The starting design was a 67-residue helical minibinder, modelled against a Deinococcus transcriptional regulatory protein (possibly just one domain of it), with its fourth helix making most of the contact. All structures here were predicted, and every verdict on binding rests on computed interfaces rather than measurements.

Target sequence: MQYKVILIEDDYLVAKVNRETIEKHPSFHVIGHADGFQTGLKLIRSLEPDLIVIDTYLPDGTGLDLLKTIRQENISTDAIMLTAASDLDSVQQALRDGILDYLIKPVQDSRLLQTLERFVERHRLSVQKLTQAKLDRMLGLRQEGHLPKGIHAHTLREIKGLLEAIPEGLTADEVSERLSINRVTAWRYLEYLLELGELGVGLQYGAVGRPTKRYRRA

Starting binder: MTLKEYYKQNALRATGGDPELAEDLFERLREGMRELLGDADEILSRPLSRKTMEYLFEKFLMKVAEQ

Predicted starting complex, target first:
Amino acid sequence: MQYKVILIEDDYLVAKVNRETIEKHPSFHVIGHADGFQTGLKLIRSLEPDLIVIDTYLPDGTGLDLLKTIRQENISTDAIMLTAASDLDSVQQALRDGILDYLIKPVQDSRLLQTLERFVERHRLSVQKLTQAKLDRMLGLRQEGHLPKGIHAHTLREIKGLLEAIPEGLTADEVSERLSINRVTAWRYLEYLLELGELGVGLQYGAVGRPTKRYRRA
Amino acid sequence: MTLKEYYKQNALRATGGDPELAEDLFERLREGMRELLGDADEILSRPLSRKTMEYLFEKFLMKVAEQ
């Protein structure tokens, strides 16, 4: 299904440019357009959009004030702010109010589509069963700062180094043999790295009927 | 002034005064507008505020540069 977008922009032609750019992404549909603060607030309340795209300057207020107002009303809708120019204080205030992105106009199509992809990724994760590894990747990407119980940074680095040196990849048994660690332990590290997206996996067909995972650098 | 006059004037400036390059740039801007907005010629005929004309020129110049 498509995510619902409201545009808040006083220039109708600029709004049309933004609408057409946004709708190049198949997951998004612009369901409304407001030309000011008060009309924008009314539409946000009534249409309950998934995403709002707000011009910083509106004839009857600012986009920052609009963002602050909806947050005070416990409306957590993601917001993209568009501005002709901005200062550091405005950016910091928008970040404190939970903005998705802050973009300087005119916005490159690729840059806006990149923000839309980040929105999709966040919402895709909200409907999936989260693993700790996926959550850590989403929030901080400090891979070795919060390692799972039983996963140690030294061993993780050794396994990564081994796989970088061997482009064809290794099985859990081969990693176990090379590092002299328990096979189940090797498997846990490899699956953790696979879950993080740092490895890919192929199937290796052996003499025994069941194929074995071969892990390689992604 | 119309958006078309704004585009032609600024395309000439952007191409260092070379009329053949300016015409080529103008046609690329026009095509970018057609692809995104549909009827580019109708929009190009409009007298718009300077702020809007600057936005549109820069936006579609960026689109041409991305290709």

The binder's Leu36, Leu37, Ile43, Leu48, Tyr55, Leu56 and Phe60 gathered around a hydrophobic ridge on a target helix, formed by Leu13, Val14 and Val17. Binder helix 4 also ran along the target's Lys105 to Gln108 loop, with Lys59 and Lys63 pairing with target Asp109 just beyond it. Each variant was made from the parent, meaning the best design so far, and all edits were to the binder.

## Variant 1: L36K+L37E+E66R

Leu36 had rested on target Val17 and Glu20, and Leu37 on Lys16 and Val17, while Glu66 hydrogen-bonded to target Ser110 near Asp109. Predicted affinity fell sharply, and no reliable pose emerged. Placing two charges against Val17 probably cost more than Arg66 could gain beside Asp109.

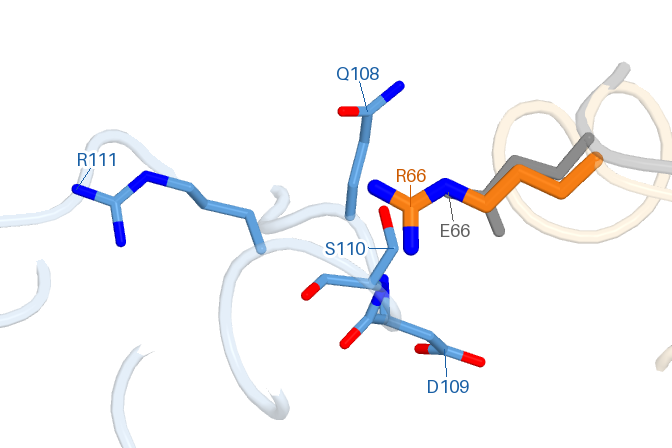
E66R overlaid on the parent's pose near target Asp109 and Ser110, with the old side chain gray, the new one orange and target residues blue. Throughout, dashed lines are the polar contacts of just the one model drawn; the text goes by what most predictions agree on, which may be fewer bonds.

## Variant 2: P19E+D24E+G32K

Pro19, Asp24 and Gly32, all in binder helix 2, had no consistent contact with the target. The variant underperformed badly in silico. The new residues made no lasting contacts either, and Glu66 lost its hydrogen bond to target Ser110. The contacts do little to explain so large a drop.

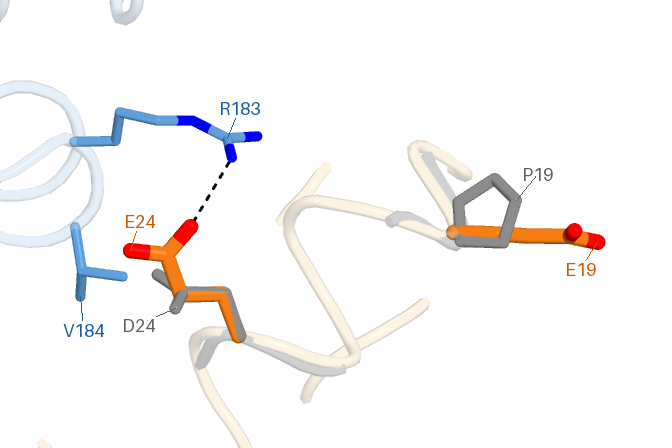
D24E and P19E, with the parent overlaid on the new pose and target Arg183 and Val184 drawn.

## Variant 3: L36V+L56F+E58V

In the parent, Leu36 touched target Val17 and Glu20, Leu56 touched Leu13, and Glu58 lay against Pro106. The modelled interface deteriorated severely, leaving the binder's placement uncertain. Valine may have been too short or phenylalanine too bulky, but their effects cannot be separated.

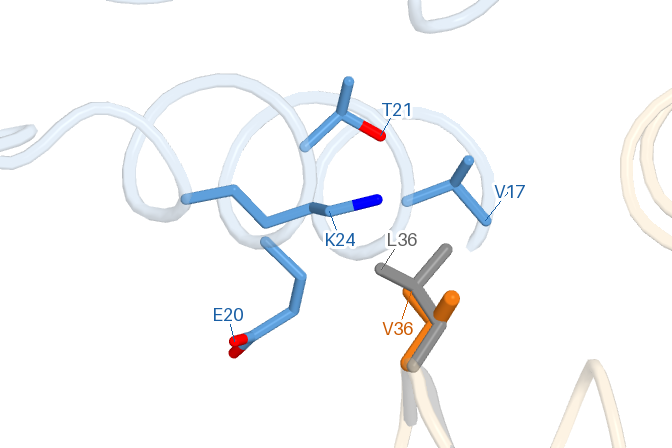
L36V overlaid on the parent's pose, beside target Val17 and Glu20.

## Variant 4: L56F+K59H+M62W

Lys59 had contacted target Val17 and Pro106, hydrogen-bonded to the Val107 backbone and formed a salt bridge with Asp109. Leu56 sat on target Leu13, and Met62 on Pro106 and Gln108. This variant was expected to be a much weaker binder and had no dependable pose. Histidine, shorter and mostly neutral, probably could not do lysine's several jobs, and the two larger aromatics may have added crowding.

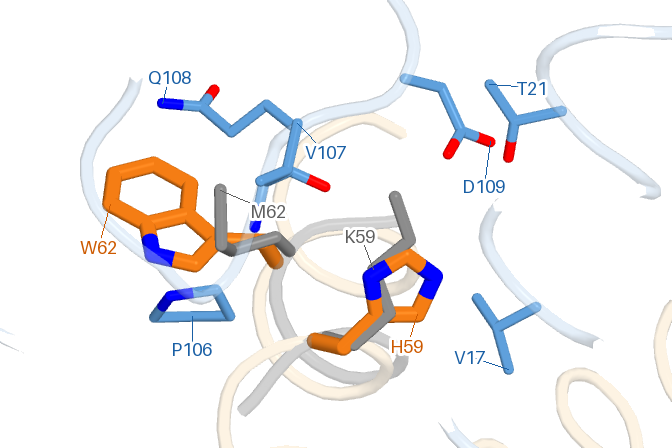
K59H and M62W with target Val17, Pro106, Val107, Gln108 and Asp109.

## Variant 5: L37E+Y55V+E66H

Tyr55 had lain across target Val14, Lys105 and Pro106 and hydrogen-bonded to Asn18. Leu37 covered target Lys16 and Val17, and Glu66 bonded to Ser110. The predicted effect was strongly negative, with no trustworthy arrangement of the complex. Losing both a leucine and an aromatic ring likely uncovered much of the ridge.

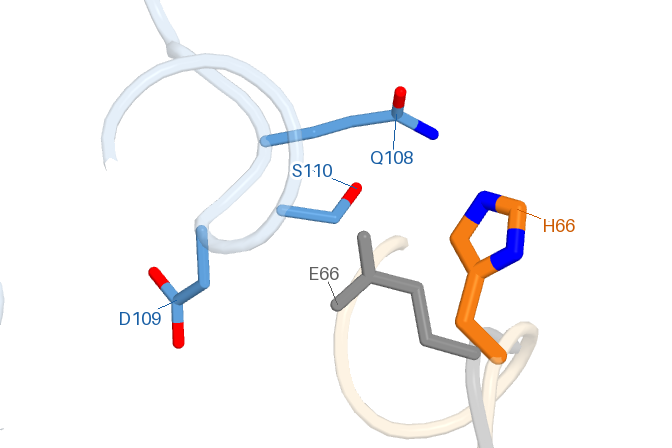
E66H overlaid on the parent's pose, near target Gln108, Asp109 and Ser110.

## Variant 6: L36E+L37N+F60Y

The binder's Leu36, Leu37 and Phe60 all shared target Val17. Predicted affinity dropped steeply, and the binder could not be placed with confidence. Each edit added polarity around a valine side chain, which offers no hydrogen bonds to repay the cost of burying polar groups. That seems the likeliest cause.

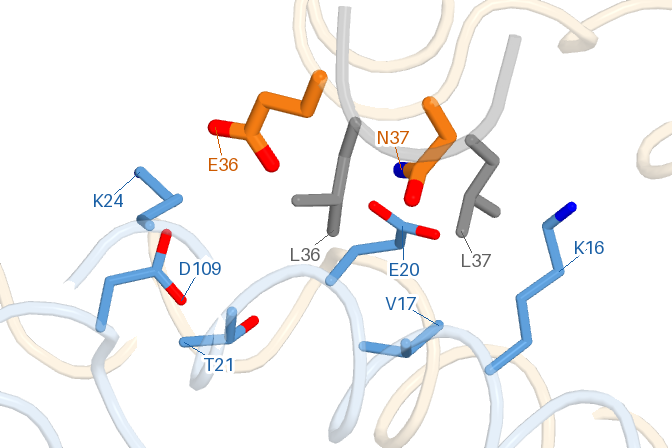
L36E and L37N overlaid on the parent's pose, by target Lys16, Val17 and Glu20.

## Variant 7: I43Y+Y55I+E66S

Ile43 in helix 3 had leaned on target Leu13, Tyr55 spanned the ridge and loop, and Glu66 reached target Ser110. In silico, the variant underperformed by a wide margin. Its pose was unresolved, but isoleucine plausibly lacked the reach of the ring at 55, and tyrosine may have fitted poorly at 43.

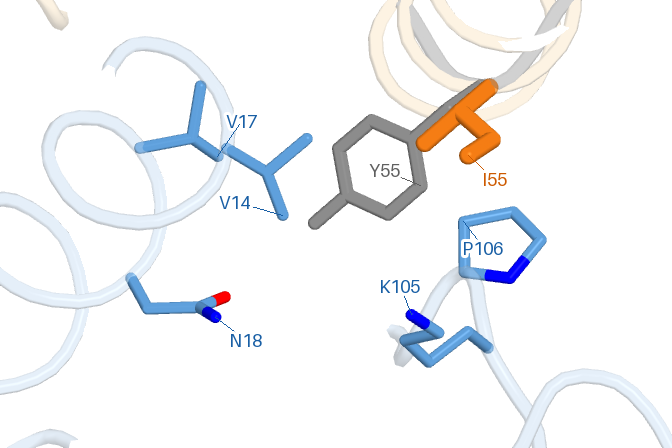
Y55I overlaid on the parent's pose, among target Val14, Asn18, Lys105 and Pro106.

## Variant 8: L37D+T52R+K63N

Leu37 had covered target Lys16 and Val17, Thr52 hydrogen-bonded to Asp11, and Lys63 paired with Asp109 while sitting near the like charge of target Lys24. The modelled interface deteriorated greatly, with no convincing pose. A carboxylate beside Val17 was again a suspect, though arginine may also have been too long to replace threonine's close hydrogen bond.

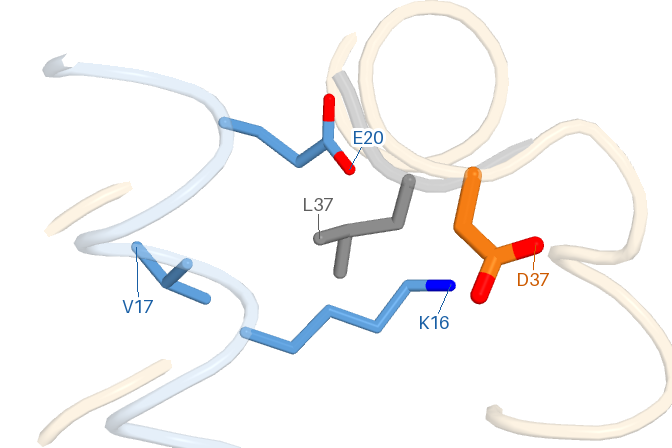
L37D overlaid on the parent's pose, facing target Lys16, Val17 and Glu20.

## Variant 9: L37E+Y55H+E58A

These edits replaced Leu37 on the target's ridge, Glu58 on its Pro106, and Tyr55, which touched both. The result was expected to bind far more weakly, and no reliable contacts could be read. Any attraction between Glu37 and target Lys16 apparently failed to offset the loss of nonpolar surface.

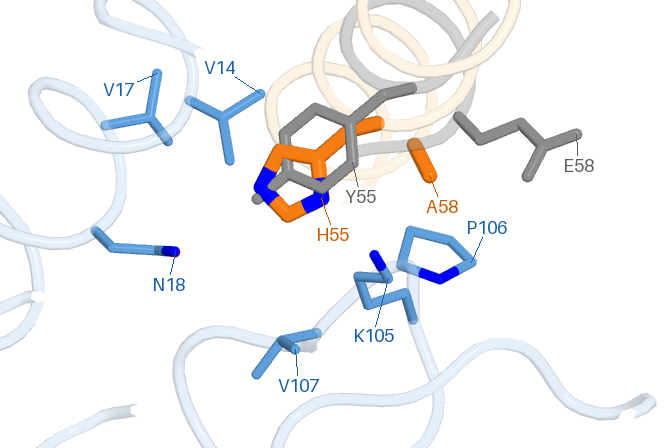
Y55H and E58A with target Val14, Asn18, Lys105 and Pro106.

## Variant 10: P19E+D24E+K59Y

Pro19 and Asp24 had no regular target partners, whereas Lys59 linked target Val17, Pro106, Val107 and Asp109. Predicted affinity fell a long way. In a shifted pose, Tyr59 touched target Val17 and hydrogen-bonded to Thr21 and Asp109, but the salt bridge and Val107 backbone bond were gone, as was Glu66's bond to Ser110. Losing lysine may have mattered, although the other two edits had also appeared in the poorly rated variant 2.

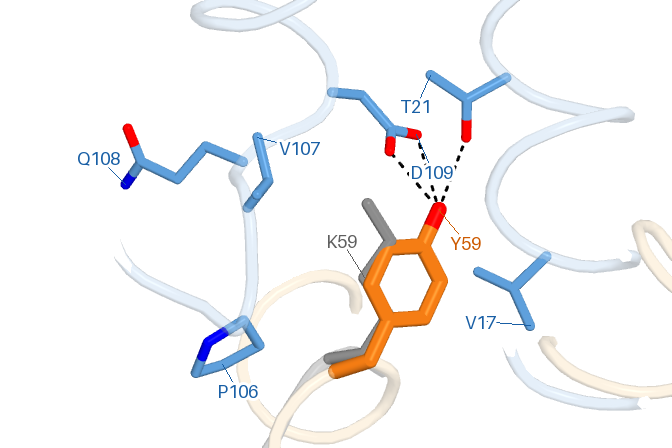
K59Y with target Val17, Thr21, Val107 and Asp109.

## Variant 11: L36Y+K63N+E66L

Leu36 had reached target Val17 and Glu20. Lys63 and Glu66 each combined a polar contact (target Asp109 and Ser110, respectively) with a nearby like charge (target Lys24 and Asp109). The modelled interface improved, and all three edits passed into the new parent.

The pose shifted, and Tyr36 kept leucine's contacts while extending to hydrogen-bond with target Lys24 and Asp109. Asn63 only grazed Asp109, Leu66 settled on target Gln108, and binder Glu35 gained a salt bridge to Lys24. Tyrosine may have suited this edge of the ridge because its ring covered Val17 while its hydroxyl reached polar partners. Relief of two charge repulsions could also have contributed.

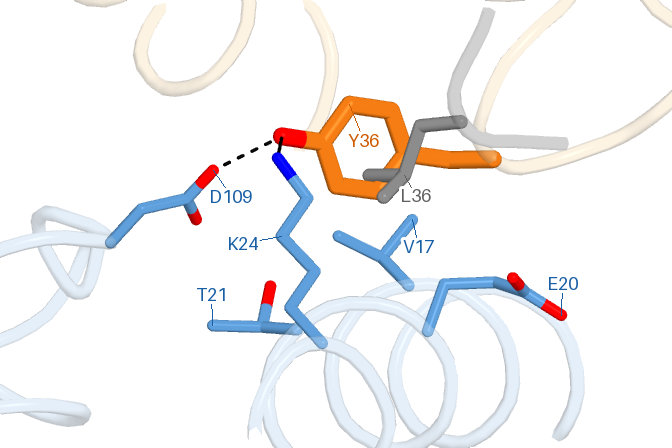
L36Y with target Val17, Glu20, Lys24 and Asp109.

## Variant 12: L56Q+K59L+M62H

In the new parent, Leu56 just brushed target Leu13 and Val17, Lys59 still held Val107 and Asp109, and Met62 lay on Pro106 and Gln108. The predicted effect was heavily negative, and the binder found no well-defined position. Leucine cannot make either of lysine's polar bonds, a likely cost, and the polar replacements at 56 and 62 may have loosened the packing.

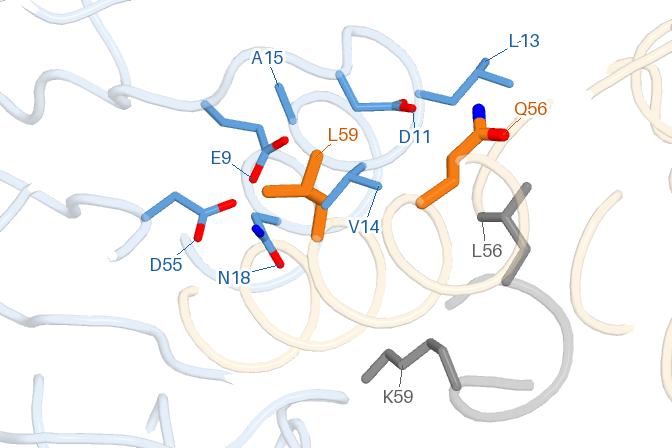
K59L and L56Q overlaid on the parent's pose, with target Leu13, Val14 and Asn18.

## Variant 13: E35K+L48I+K51L

Glu35 had paired with target Lys24, and the loop residue Leu48 touched Leu13. Lys51 formed a salt bridge with target Asp10, close to Lys105. The variant underperformed severely in silico.

Both salt bridges disappeared, with Lys35 only skimming target Glu20 and Leu51 finding no steady partner. Ile48 kept the Leu13 contact and binder Leu56 joined it, but Tyr55 lost its bond to target Asn18. The lost charge pairs were plausible causes, though neither was tested alone.

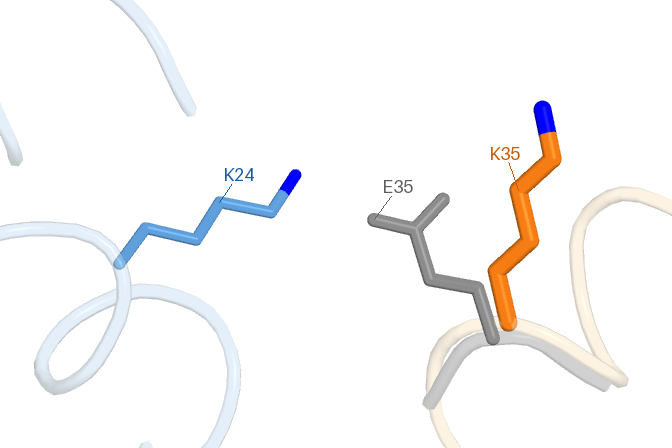
E35K and target Lys24.

## Variant 14: Y36I+L37I+L66E

Tyr36 had spanned target Val17, Glu20, Lys24 and Asp109, Leu37 held Lys16 and Val17, and Leu66 rested on Gln108. Predicted affinity fell drastically. Ile37 still covered the same two residues, but Ile36 reached only Glu20, Glu35 lost its salt bridge, and Glu66 returned a negative charge near target Asp109. The pose moved, adding contacts with target Lys149, Gly150 and Trp187, which apparently could not make up for those changes.

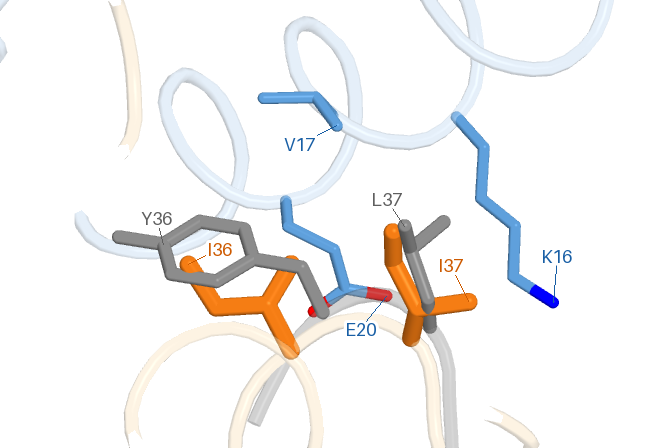
Y36I and L37I by target Lys16, Val17 and Glu20, with the parent overlaid on the new pose.

## Variant 15: K51R+Y55W+M62L

Along helix 4, Lys51 had paired with target Asp10, Tyr55 contacted Val14, Asn18, Lys105 and Pro106, and Met62 covered Pro106 and Gln108. This variant was expected to be a stronger binder and became the parent.

Arg51 kept the salt bridge without the close approach to target Lys105, and Leu62 preserved methionine's contacts. Trp55 gave up Asn18 and Pro106 but lay on target Val17 as well as Val14 and Lys105. Broader coverage of the ridge may have outweighed the lost hydrogen bond, although no single edit can take the credit.

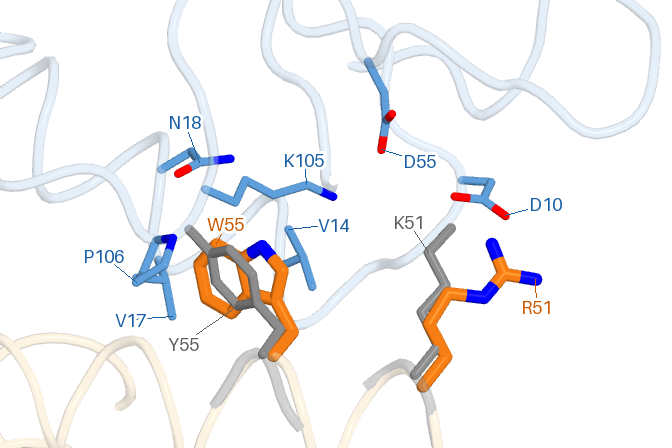
Y55W and K51R with target Asp10, Val14, Val17 and Lys105.

## Variant 16: E35K+E58Q+L66M

Glu35 had paired with target Lys24, Glu58 lay on Pro106, and Leu66 on Gln108. Predicted affinity was essentially unchanged, so the parent was kept. Lys35 had no consistent partner, Gln58 stayed on Pro106, and Met66 made only glancing contact with Gln108. The Glu35 salt bridge therefore looked dispensable here, which hints that K51L or L48I mattered more in variant 13.

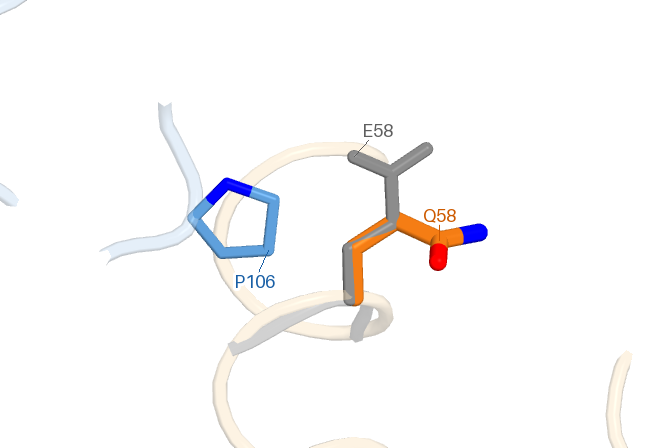
E58Q against target Pro106.

## The best design and what the target wants

The best design was variant 15, carrying L36Y+K51R+Y55W+M62L+K63N+E66L. It far outperformed the starting design in silico, with a confidently predicted interface.

Final binder: MTLKEYYKQNALRATGGDPELAEDLFERLREGMREYLGDADEILSRPLSRRTMEWLFEKFLLNVALQ

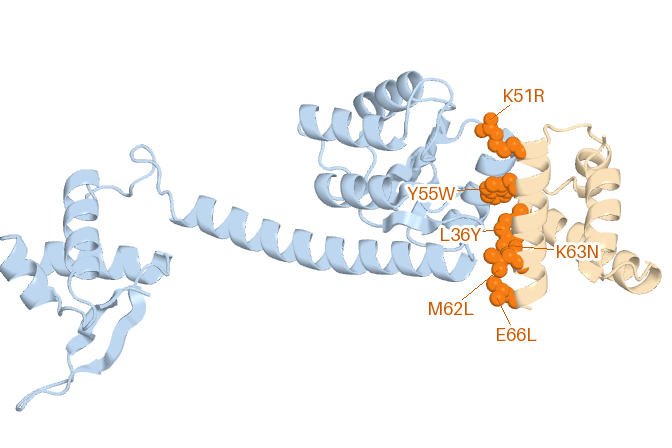
The whole final complex, with the target pale blue, the binder pale orange and side chains that differ from the start as orange spheres.

The predictions favor generous hydrophobic cover over the target's Leu13, Val14 and Val17, supplied by binder Leu37, Ile43, Leu48 and Phe60 together with large aromatics at 36 and 55. Tyrosine at 36 also reaches target Lys24 and Asp109, while tryptophan at 55 spans both valines. Around this core, they favor lysine at 59 for the target's Val107 backbone and Asp109, a positive residue at 51 for Asp10, and threonine at 52 for Asp11. Leucines at 62 and 66 suit the target loop, alongside a neutral residue at 63.

The predictions argue against charged or polar residues at 37, smaller side chains at 36 or 55, replacing Leu56 or Lys59, and an acidic residue near target Asp109. Because every edit came in a group, these preferences are inferences, best supported where several variants agreed.